Fitting a Nanobody to a Greasy Helix, a Bare Strand and a Ring of Charge

The target is 5'-nucleotidase from Clostridiales bacterium, an enzyme of the family that removes phosphate from nucleotides. The binder is a nanobody, which grips mainly through three loops, CDR1 to CDR3. The chosen site poses a mixed problem. Phenylalanines F47, F48, F77 and F81 want greasy partners, while R76, E80 and several lysines want their charges answered. Between them runs a strand, L51 to K55, whose backbone can pair with a binder loop.

Every structure here is a computer model, and every statement about binding is a computed prediction, not a laboratory measurement. Each step was tried on the running best, the most favored design up to that point. Residues are numbered straight along each chain, not by an antibody scheme.

Target sequence: MKILICNDDGIFSEGLKTLAKFLSKENDVFVMAPDGNRSAYSHSMSFFKKLELKKIEQDKNYVSYSLSGTPADCVRFGTEFFKDIKFDLIVSGVNIGSNAGTDTLYSGTVSACFEACILSIPSIALSCVTDKNCEIDYKSLYKNLSKVFPDLVNNVSKNYVLNVNFPNKECEKKVKYCKLGVQLYSDRYILNDDGTYMLVGDILKNDKNDEDCDVEWLRKG

Starting nanobody: QVQLVESGGGLVQTGGSLRLSCAASGRIDRIYRMGWFRQAPGKEREFVSSIFSRDGSTFYANSVKGRFTISRDNAKNTVYLQMNSLKAEDTAVYYCAAQVIDYIDEDYVRLDEYWGQGTQVTVSS

The predicted pose of the binder on its target:
Amino acid sequence: MKILICNDDGIFSEGLKTLAKFLSKENDVFVMAPDGNRSAYSHSMSFFKKLELKKIEQDKNYVSYSLSGTPADCVRFGTEFFKDIKFDLIVSGVNIGSNAGTDTLYSGTVSACFEACILSIPSIALSCVTDKNCEIDYKSLYKNLSKVFPDLVNNVSKNYVLNVNFPNKECEKKVKYCKLGVQLYSDRYILNDDGTYMLVGDILKNDKNDEDCDVEWLRKG
Amino acid sequence: QVQLVESGGGLVQTGGSLRLSCAASGRIDRIYRMGWFRQAPGKEREFVSSIFSRDGSTFYANSVKGRFTISRDNAKNTVYLQMNSLKAEDTAVYYCAAQVIDYIDEDYVRLDEYWGQGTQVTVSS
Repeated sequence: MKILICNDDGIFSEGLKTLAKFLSKENDVFVMAPDGNRSAYSHSMSFFKKLELKKIEQDKNYVSYSLSGTPADCVRFGTEFFKDIKFDLIVSGVNIGSNAGTDTLYSGTVSACFEACILSIPSIALSCVTDKNCEIDYKSLYKNLSKVFPDLVNNVSKNYVLNVNFPNKECEKKVKYCKLGVQLYSDRYILNDDGTYMLVGDILKNDKNDEDCDVEWLRKG
Repeated sequence: QVQLVESGGGLVQTGGSLRLSCAASGRIDRIYRMGWFRQAPGKEREFVSSIFSRDGSTFYANSVKGRFTISRDNAKNTVYLQMNSLKAEDTAVYYCAAQVIDYIDEDYVRLDEYWGQGTQVTVSS
């Protein structure tokens, strides 16, 4: 597959590098991520700001670029910059800390995937629960990715975001699919789409004691 | 390198409609998106609407959503802003803008902005 990877934490994030390293073993991987000067954003686009793209040398197995924009800008401009590539999948992550419930509305990690839905490209948002010191066991994360990713790919859609929260330990490859909450768009997180709804799920991703990988469906419209 | 020419402004009563046009010329093959901004007297210029060239996705400010519609004729490189149910608060100079991709070199790309001269829209009660 041809996969565009982005994130909220920036181009130098260890979660991003872990994801890109995993996916590049069997896929053509392209990375575009914020240049690191990010605050938490709702799903927003940098309208008529000077966006600057720079190539970053991270790994010989994939190409990486930083962008002076939001995670959603990385997806939108990434598809323009790589215009000769038809991406099969957009993957955002791996975010440090879970994205569930109302936190989903403010997540740059998920916002990038909503942009993918607008572009009609299937997408997956990936997050990992931190420990009490705000740290992630990246070896466990890598193993969990290898166990779960095939099932995630079989369930992607242009019309939904798979919002995945990994435990901070090696899981048993059980995937829980939860139906997301229905209300939406109208009062909280506005994508500036005329008349489209974003269905937002609420999976309370509890911490380090959850042995299963939680997956929720996020819908636009 | 891109020239933008607005038209269609004027005087209209509250509840009325206007359609603005913005024709782009010059180096139009690199246009990333086009859109509309407005500036009322004594206020900052604010976003109204935009449309992306590649897929035609549209975006609107909350204050105009449901009343304004942006569209694009790619063959003419013209964007339109259909403004319905106009209110006194819509009175402003409306500016067309375009973002254009500038490939500086193989490792560095920048989006440049181009602006029209503006067209006055006045909504009277």

Step 1. The mutations were D55Y/Y103W/R110E, one in CDR2 and two in CDR3. With them, the binder was predicted to hold the target much less firmly, and the start remained the running best. D55 had formed a salt bridge with the target's R76 and touched L119, Y103 had rested on F81, and R110 had only grazed L51 and E52. The model settled on no reliable new arrangement. Tyrosine cannot supply the negative charge that R76 had enjoyed, which may be part of the cause, but the three changes cannot be separated.

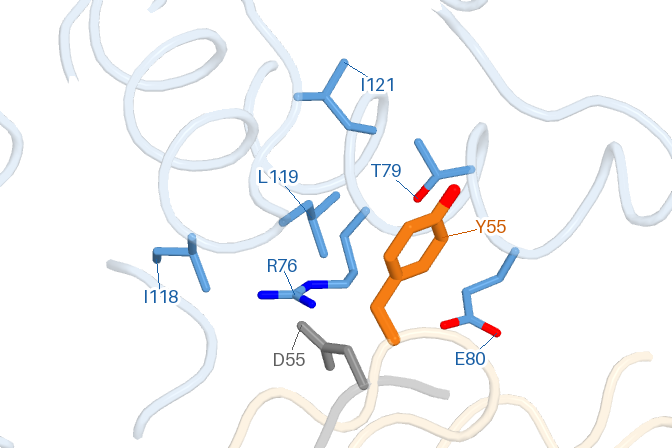
D55Y beside the target's R76, E80 and L119, with the old side chain gray, the new one orange and the target's residues blue. In every panel, a dashed line is a polar contact in that particular model; the text counts only contacts that most of the models share.

Step 2. Next came Y32M/F59L/Y103K, with one mutation in each CDR. Per the model, binding relative to the running best moved sharply downward, so the trio was dropped. Y32 had lain against the target's R76, F77 and E80 and hydrogen-bonded to the backbone of F77; F59 had touched I118, and Y103 had touched F81. No trustworthy new contacts emerged. Methionine has neither an aromatic ring nor a hydroxyl, so it probably could not replace Y32, though the blame may be shared.

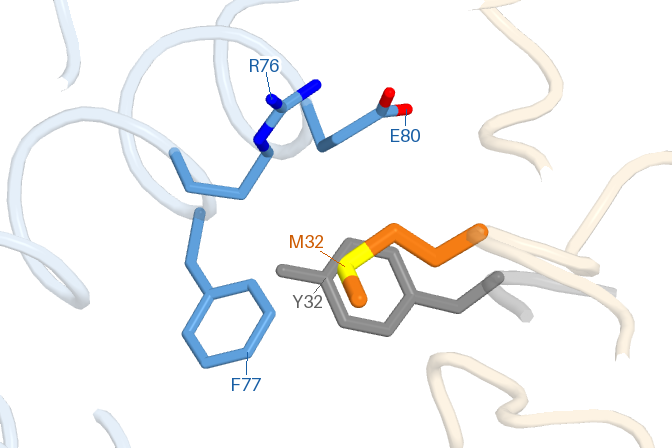
Y32M next to the target's R76, F77 and E80.

Step 3. F52I changed a single CDR2 residue. Relative to the running best, it probably binds much worse, and it was not kept. F52 had covered the target's M45 and R76, and the model offered no dependable picture of the isoleucine in its place. An aromatic ring can sit favorably against a positively charged arginine; isoleucine is greasy but has no ring, which is a likely reason for the loss.

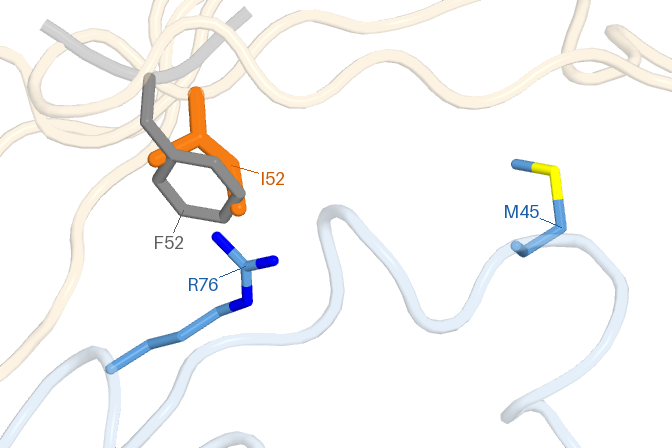
F52I facing the target's M45 and R76.

Step 4. V109L lengthened a greasy side chain in the middle of CDR3. Per the model, it probably impairs recognition of the target, and the start stayed in place. The contacts at 109 itself survived: a backbone-to-backbone hydrogen bond with the target's L53, and packing on L53, F77 and F81. Nearby, Y103 came away from F81 and A97 moved from F48 to F47, while R54 gained a hydrogen bond to the backbone of T79. Perhaps leucine's extra bulk disturbed a snug fit.

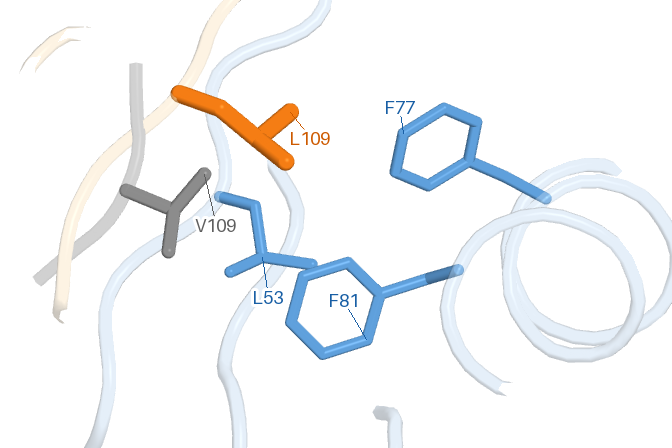
V109L among the target's L53, F77 and F81.

Step 5. E113Y was tried near the end of CDR3; binding to the target rose, per the model, and the mutation was carried forward. E113 had only packed on the target's F48. The tyrosine reached F48, K49 and K50, and its side chain hydrogen-bonded to the backbone of F48 and K49. The likely gain is a side chain that offers both a greasy ring and a polar hydroxyl. Y103 lost its contact with F81, evidently a tolerable price.

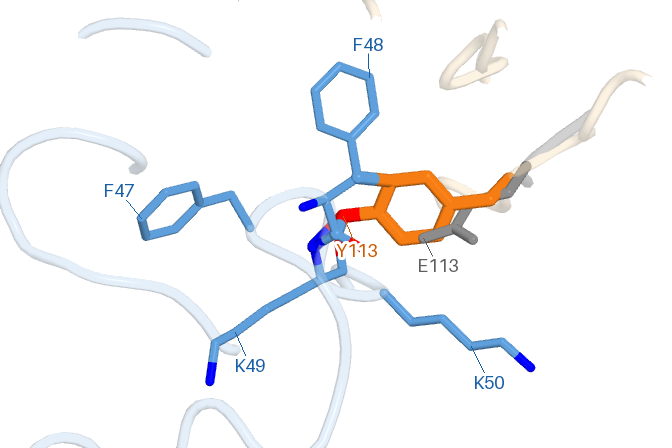
E113Y near the target's F47, F48, K49 and K50.

Step 6. R54V/D107N/Y108K altered CDR2 once and CDR3 twice. With these mutations, the binder was predicted to hold the target much less firmly, so Y113 alone was retained. R54 had packed on the target's K83. D107 had paired backbone to backbone with K55, and Y108 had hydrogen-bonded to E52 while covering K54. The new arrangement could not be read with confidence. Swapping Y108 for lysine puts a positive charge near K54, a plausible but unproven source of trouble.

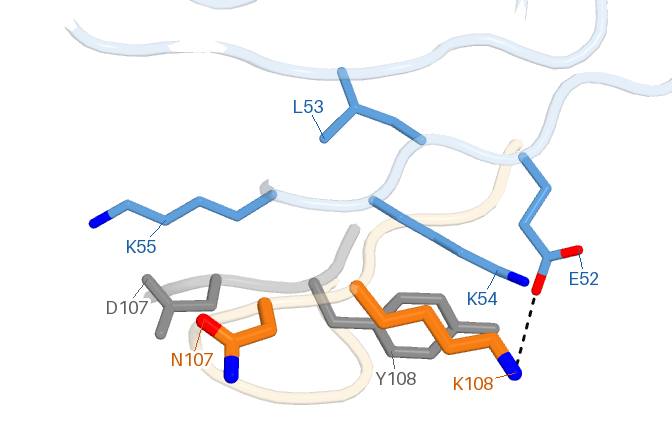
D107N and Y108K along the target strand at E52, L53, K54 and K55.

Step 7. The next set was D55G/Y103L/Y113R. Per the model, binding relative to the running best moved far downward, and the set was discarded. D55 had held its salt bridge with the target's R76, Y103 had merely brushed K83, and Y113 had spanned F48, K49 and K50. The replacements had no clear modelled position. Arginine at 113 would bring positive charge toward two lysines, and glycine at 55 removes a useful negative one; either could have hurt.

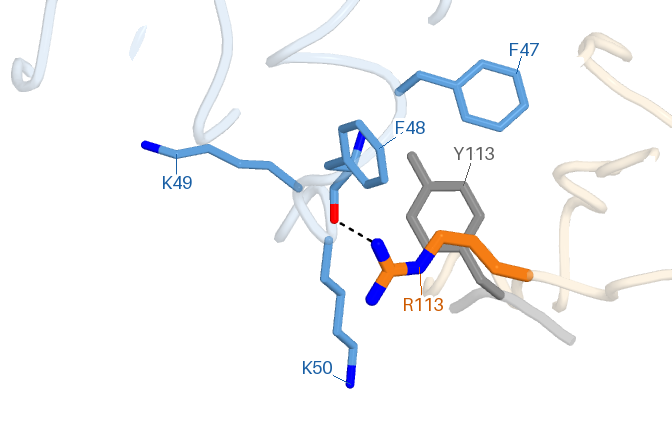
Y113R near the target's F47, F48, K49 and K50.

Step 8. R33M/Q99W/V109Y touched CDR1 and CDR3. Relative to the running best, the combination probably binds much worse, and it went no further. The whole binder shifted. M33 moved from the target's F48 to F47, W99 hydrogen-bonded to the backbone of F47 instead of K49, and Y109 kept its backbone pairing with L53. Meanwhile Y32 lost R76 and its hydrogen bond to the backbone of F77. The larger side chains at 99 and 109 may have forced the shift.

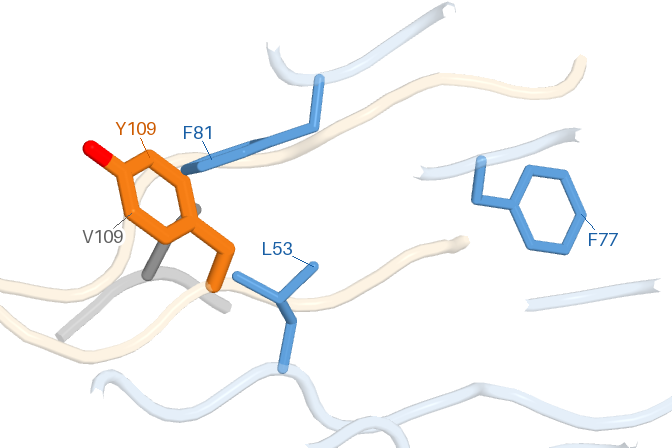
V109Y beside the target's L53, F77 and F81.

Step 9. M34W/S50D/Y113V changed one residue in each CDR. Per the model, the trio probably enhances recognition of the target, and all three were carried forward. M34 had made no steady contact, and W34 only skimmed the target's F48. D50 settled on F48, which S50 had just grazed. V113 still packed on F48 and K49 but gave up Y113's hydrogen bonds and its touch on K50. These contacts do not explain the gain, nor show which mutation earned it.

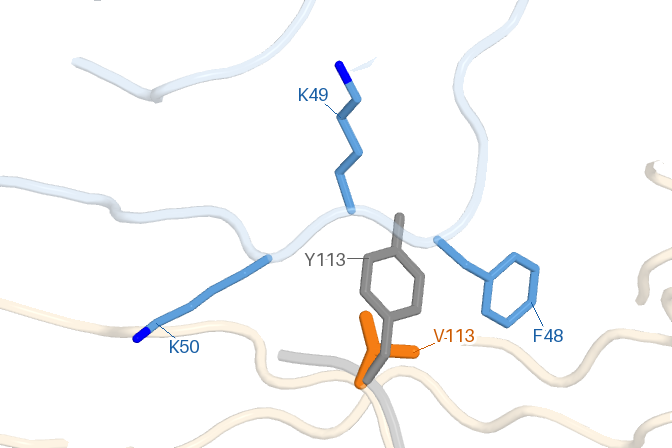
Y113V near the target's F48, K49 and K50, with the old binder laid onto the new pose.

Step 10. D112G was tried alone in CDR3; binding to the target dropped, per the model, and D112 was kept. The aspartate had only lightly touched the target's K50, and glycine made no steady contact at all. Losing a negative charge close to a lysine is one reasonable explanation. Glycine also makes a loop more flexible.

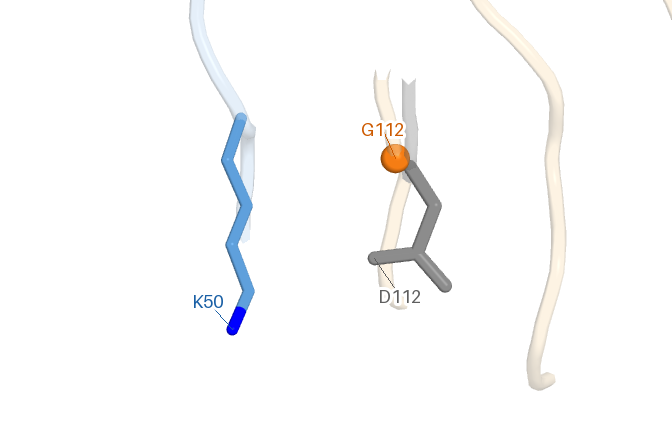
D112G near the target's K50.

Step 11. Y103L/D107E/L111V made three fairly mild changes in CDR3. With them, the binder was predicted to hold the target less firmly, and the running best stood. L103 lost Y103's faint touch on the target's F81. E107 and V111 kept their backbone pairings, with K55 and L51, and their packing too. R30 gained a hydrogen bond to the backbone of E80 but came near the like-charged K83. The surviving contacts leave the drop largely unexplained.

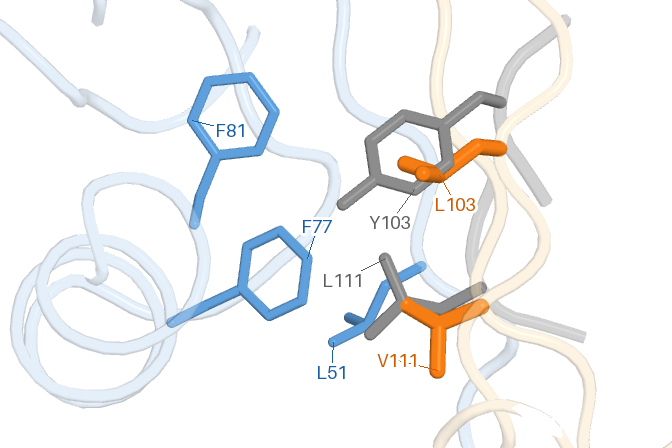
L111V and Y103L near the target's L51, F77 and F81.

Step 12. W34K/F59Y/L111Y spread across all three CDRs. Per the model, binding relative to the running best moved far downward, so none was adopted. On paper Y59 gained, hydrogen-bonding to the target's R76 and E115, and Y111 kept its backbone pairing with L51 and added L53. Yet I101 lost F77 and E80, and V109 lost its packing on L53. The bulkier tyrosine at 111 may have crowded these neighbors.

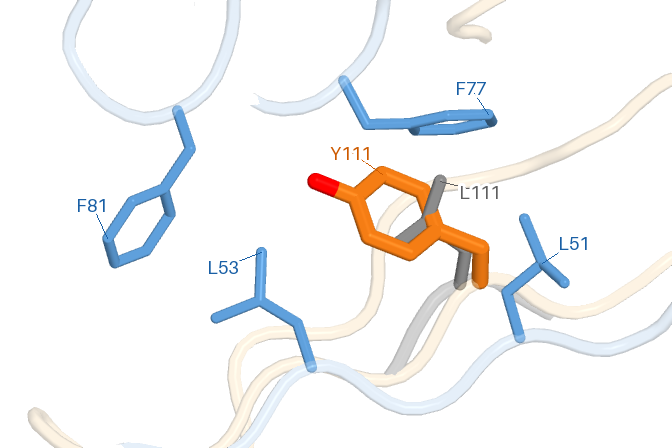
L111Y among the target's L51, L53, F77 and F81.

Step 13. F52L returned to CDR2, again as a single mutation. Relative to the running best, it probably binds much worse, and F52 remained. The leucine made no steady contact where the phenylalanine had packed on the target's R76. D55's salt bridge and S57's hydrogen bond, both to R76, disappeared as well, and R33 drew near that same like-charged arginine. As with isoleucine, the missing aromatic ring is the likeliest culprit.

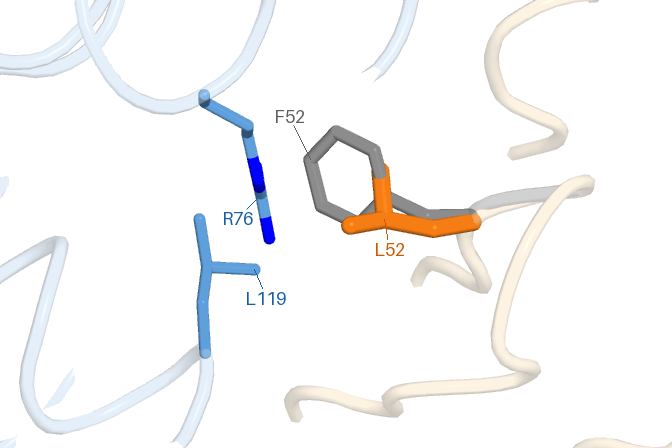
F52L near the target's R76 and L119, with the old binder laid onto the new pose.

Step 14. Y32L/G35E/R110G paired two CDR1 mutations with one in CDR3. Per the model, the set probably impairs recognition of the target severely, and it was rejected. Y32 had its contacts with the target's R76, F77 and E80, G35 had grazed F48, and R110 had packed on K50 despite the like charge. No firm new arrangement appeared. Leucine lacks tyrosine's ring and hydroxyl, and a charged glutamate suits greasy F48 poorly, so either could have contributed.

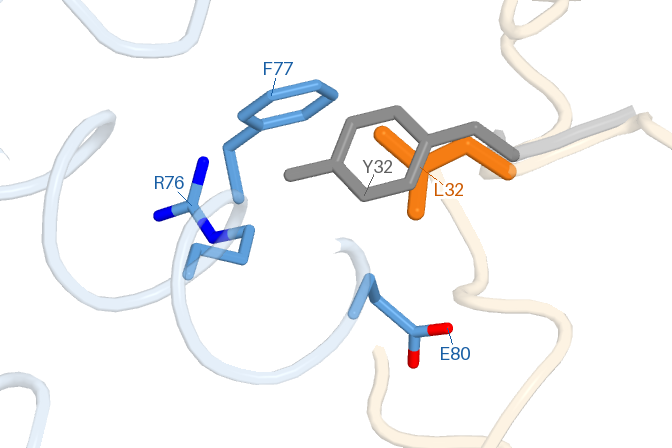
Y32L next to the target's R76, F77 and E80.

Step 15. I101F was tried alone in CDR3; binding to the target dropped steeply, per the model, and I101 was kept. Both side chains packed on the target's F77 and E80, so the listed contacts do not explain the fall. Phenylalanine is larger and flatter than isoleucine, and the pocket may simply not accommodate it.

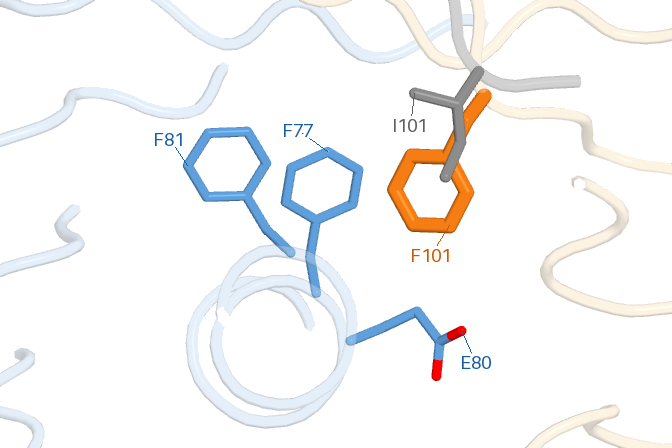
I101F beside the target's F77, E80 and F81.

Step 16. V113S revisited the end of CDR3. With this mutation, the binder was predicted to hold the target more firmly, and it became the running best. V113 had packed on the target's F48 and K49; S113 packed on F47 and hydrogen-bonded to its backbone. The binder shifted, and R33 gained hydrogen bonds to H43 and S46 while leaving F48. A small polar side chain probably allowed this closer arrangement.

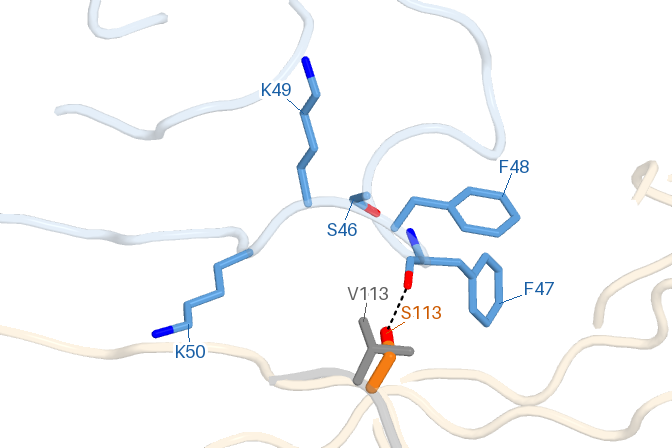
V113S near the target's S46, F47, F48, K49 and K50.

The overall best is therefore the design from step 16, which differs from the start by M34W, S50D and E113S. It is predicted to bind far better than the start, with a confidently modelled interface.

Final nanobody: QVQLVESGGGLVQTGGSLRLSCAASGRIDRIYRWGWFRQAPGKEREFVSDIFSRDGSTFYANSVKGRFTISRDNAKNTVYLQMNSLKAEDTAVYYCAAQVIDYIDEDYVRLDSYWGQGTQVTVSS

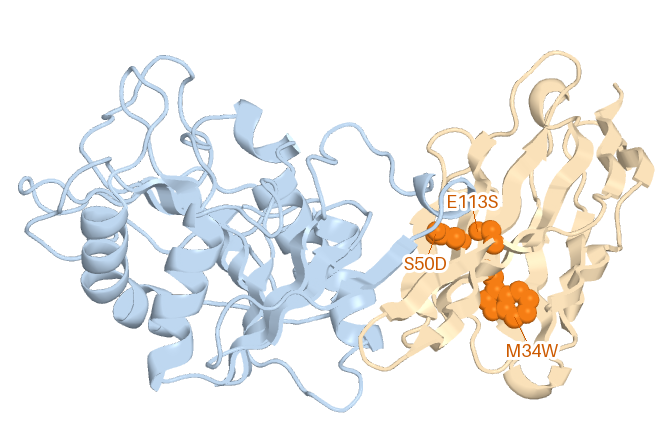
The whole final complex, with the target pale blue, the binder pale orange and the side chains that differ from the start shown as orange spheres.

What does this target want from a binder? Around R76, the predictions favor an aromatic ring at position 52, the clearest lesson here, since isoleucine and leucine each failed alone. They also favor keeping Y32 and the negative charge of D55, although those positions were only tested in company.

Along the strand, CDR3 residues 107, 109 and 111 pair with the target's backbone at K55, L53 and L51. The predictions favor valine at 109, where leucine alone cost binding, and the original D107 and L111, with less certainty. Keeping a backbone hydrogen bond was not enough to rescue a poor side chain. At 101, isoleucine is preferred to phenylalanine, for reasons the contacts do not reveal.

Near F47, F48 and the neighboring lysines, position 113 was the most adjustable. Tyrosine improved on glutamate, and serine improved on valine; valine itself arrived with W34 and D50, whose separate worth is unknown. Here a small side chain that can hydrogen-bond to the target's backbone looks best. D112 is worth keeping near K50, and added positive charge at 113 is best avoided, though arginine was tried there only alongside other changes.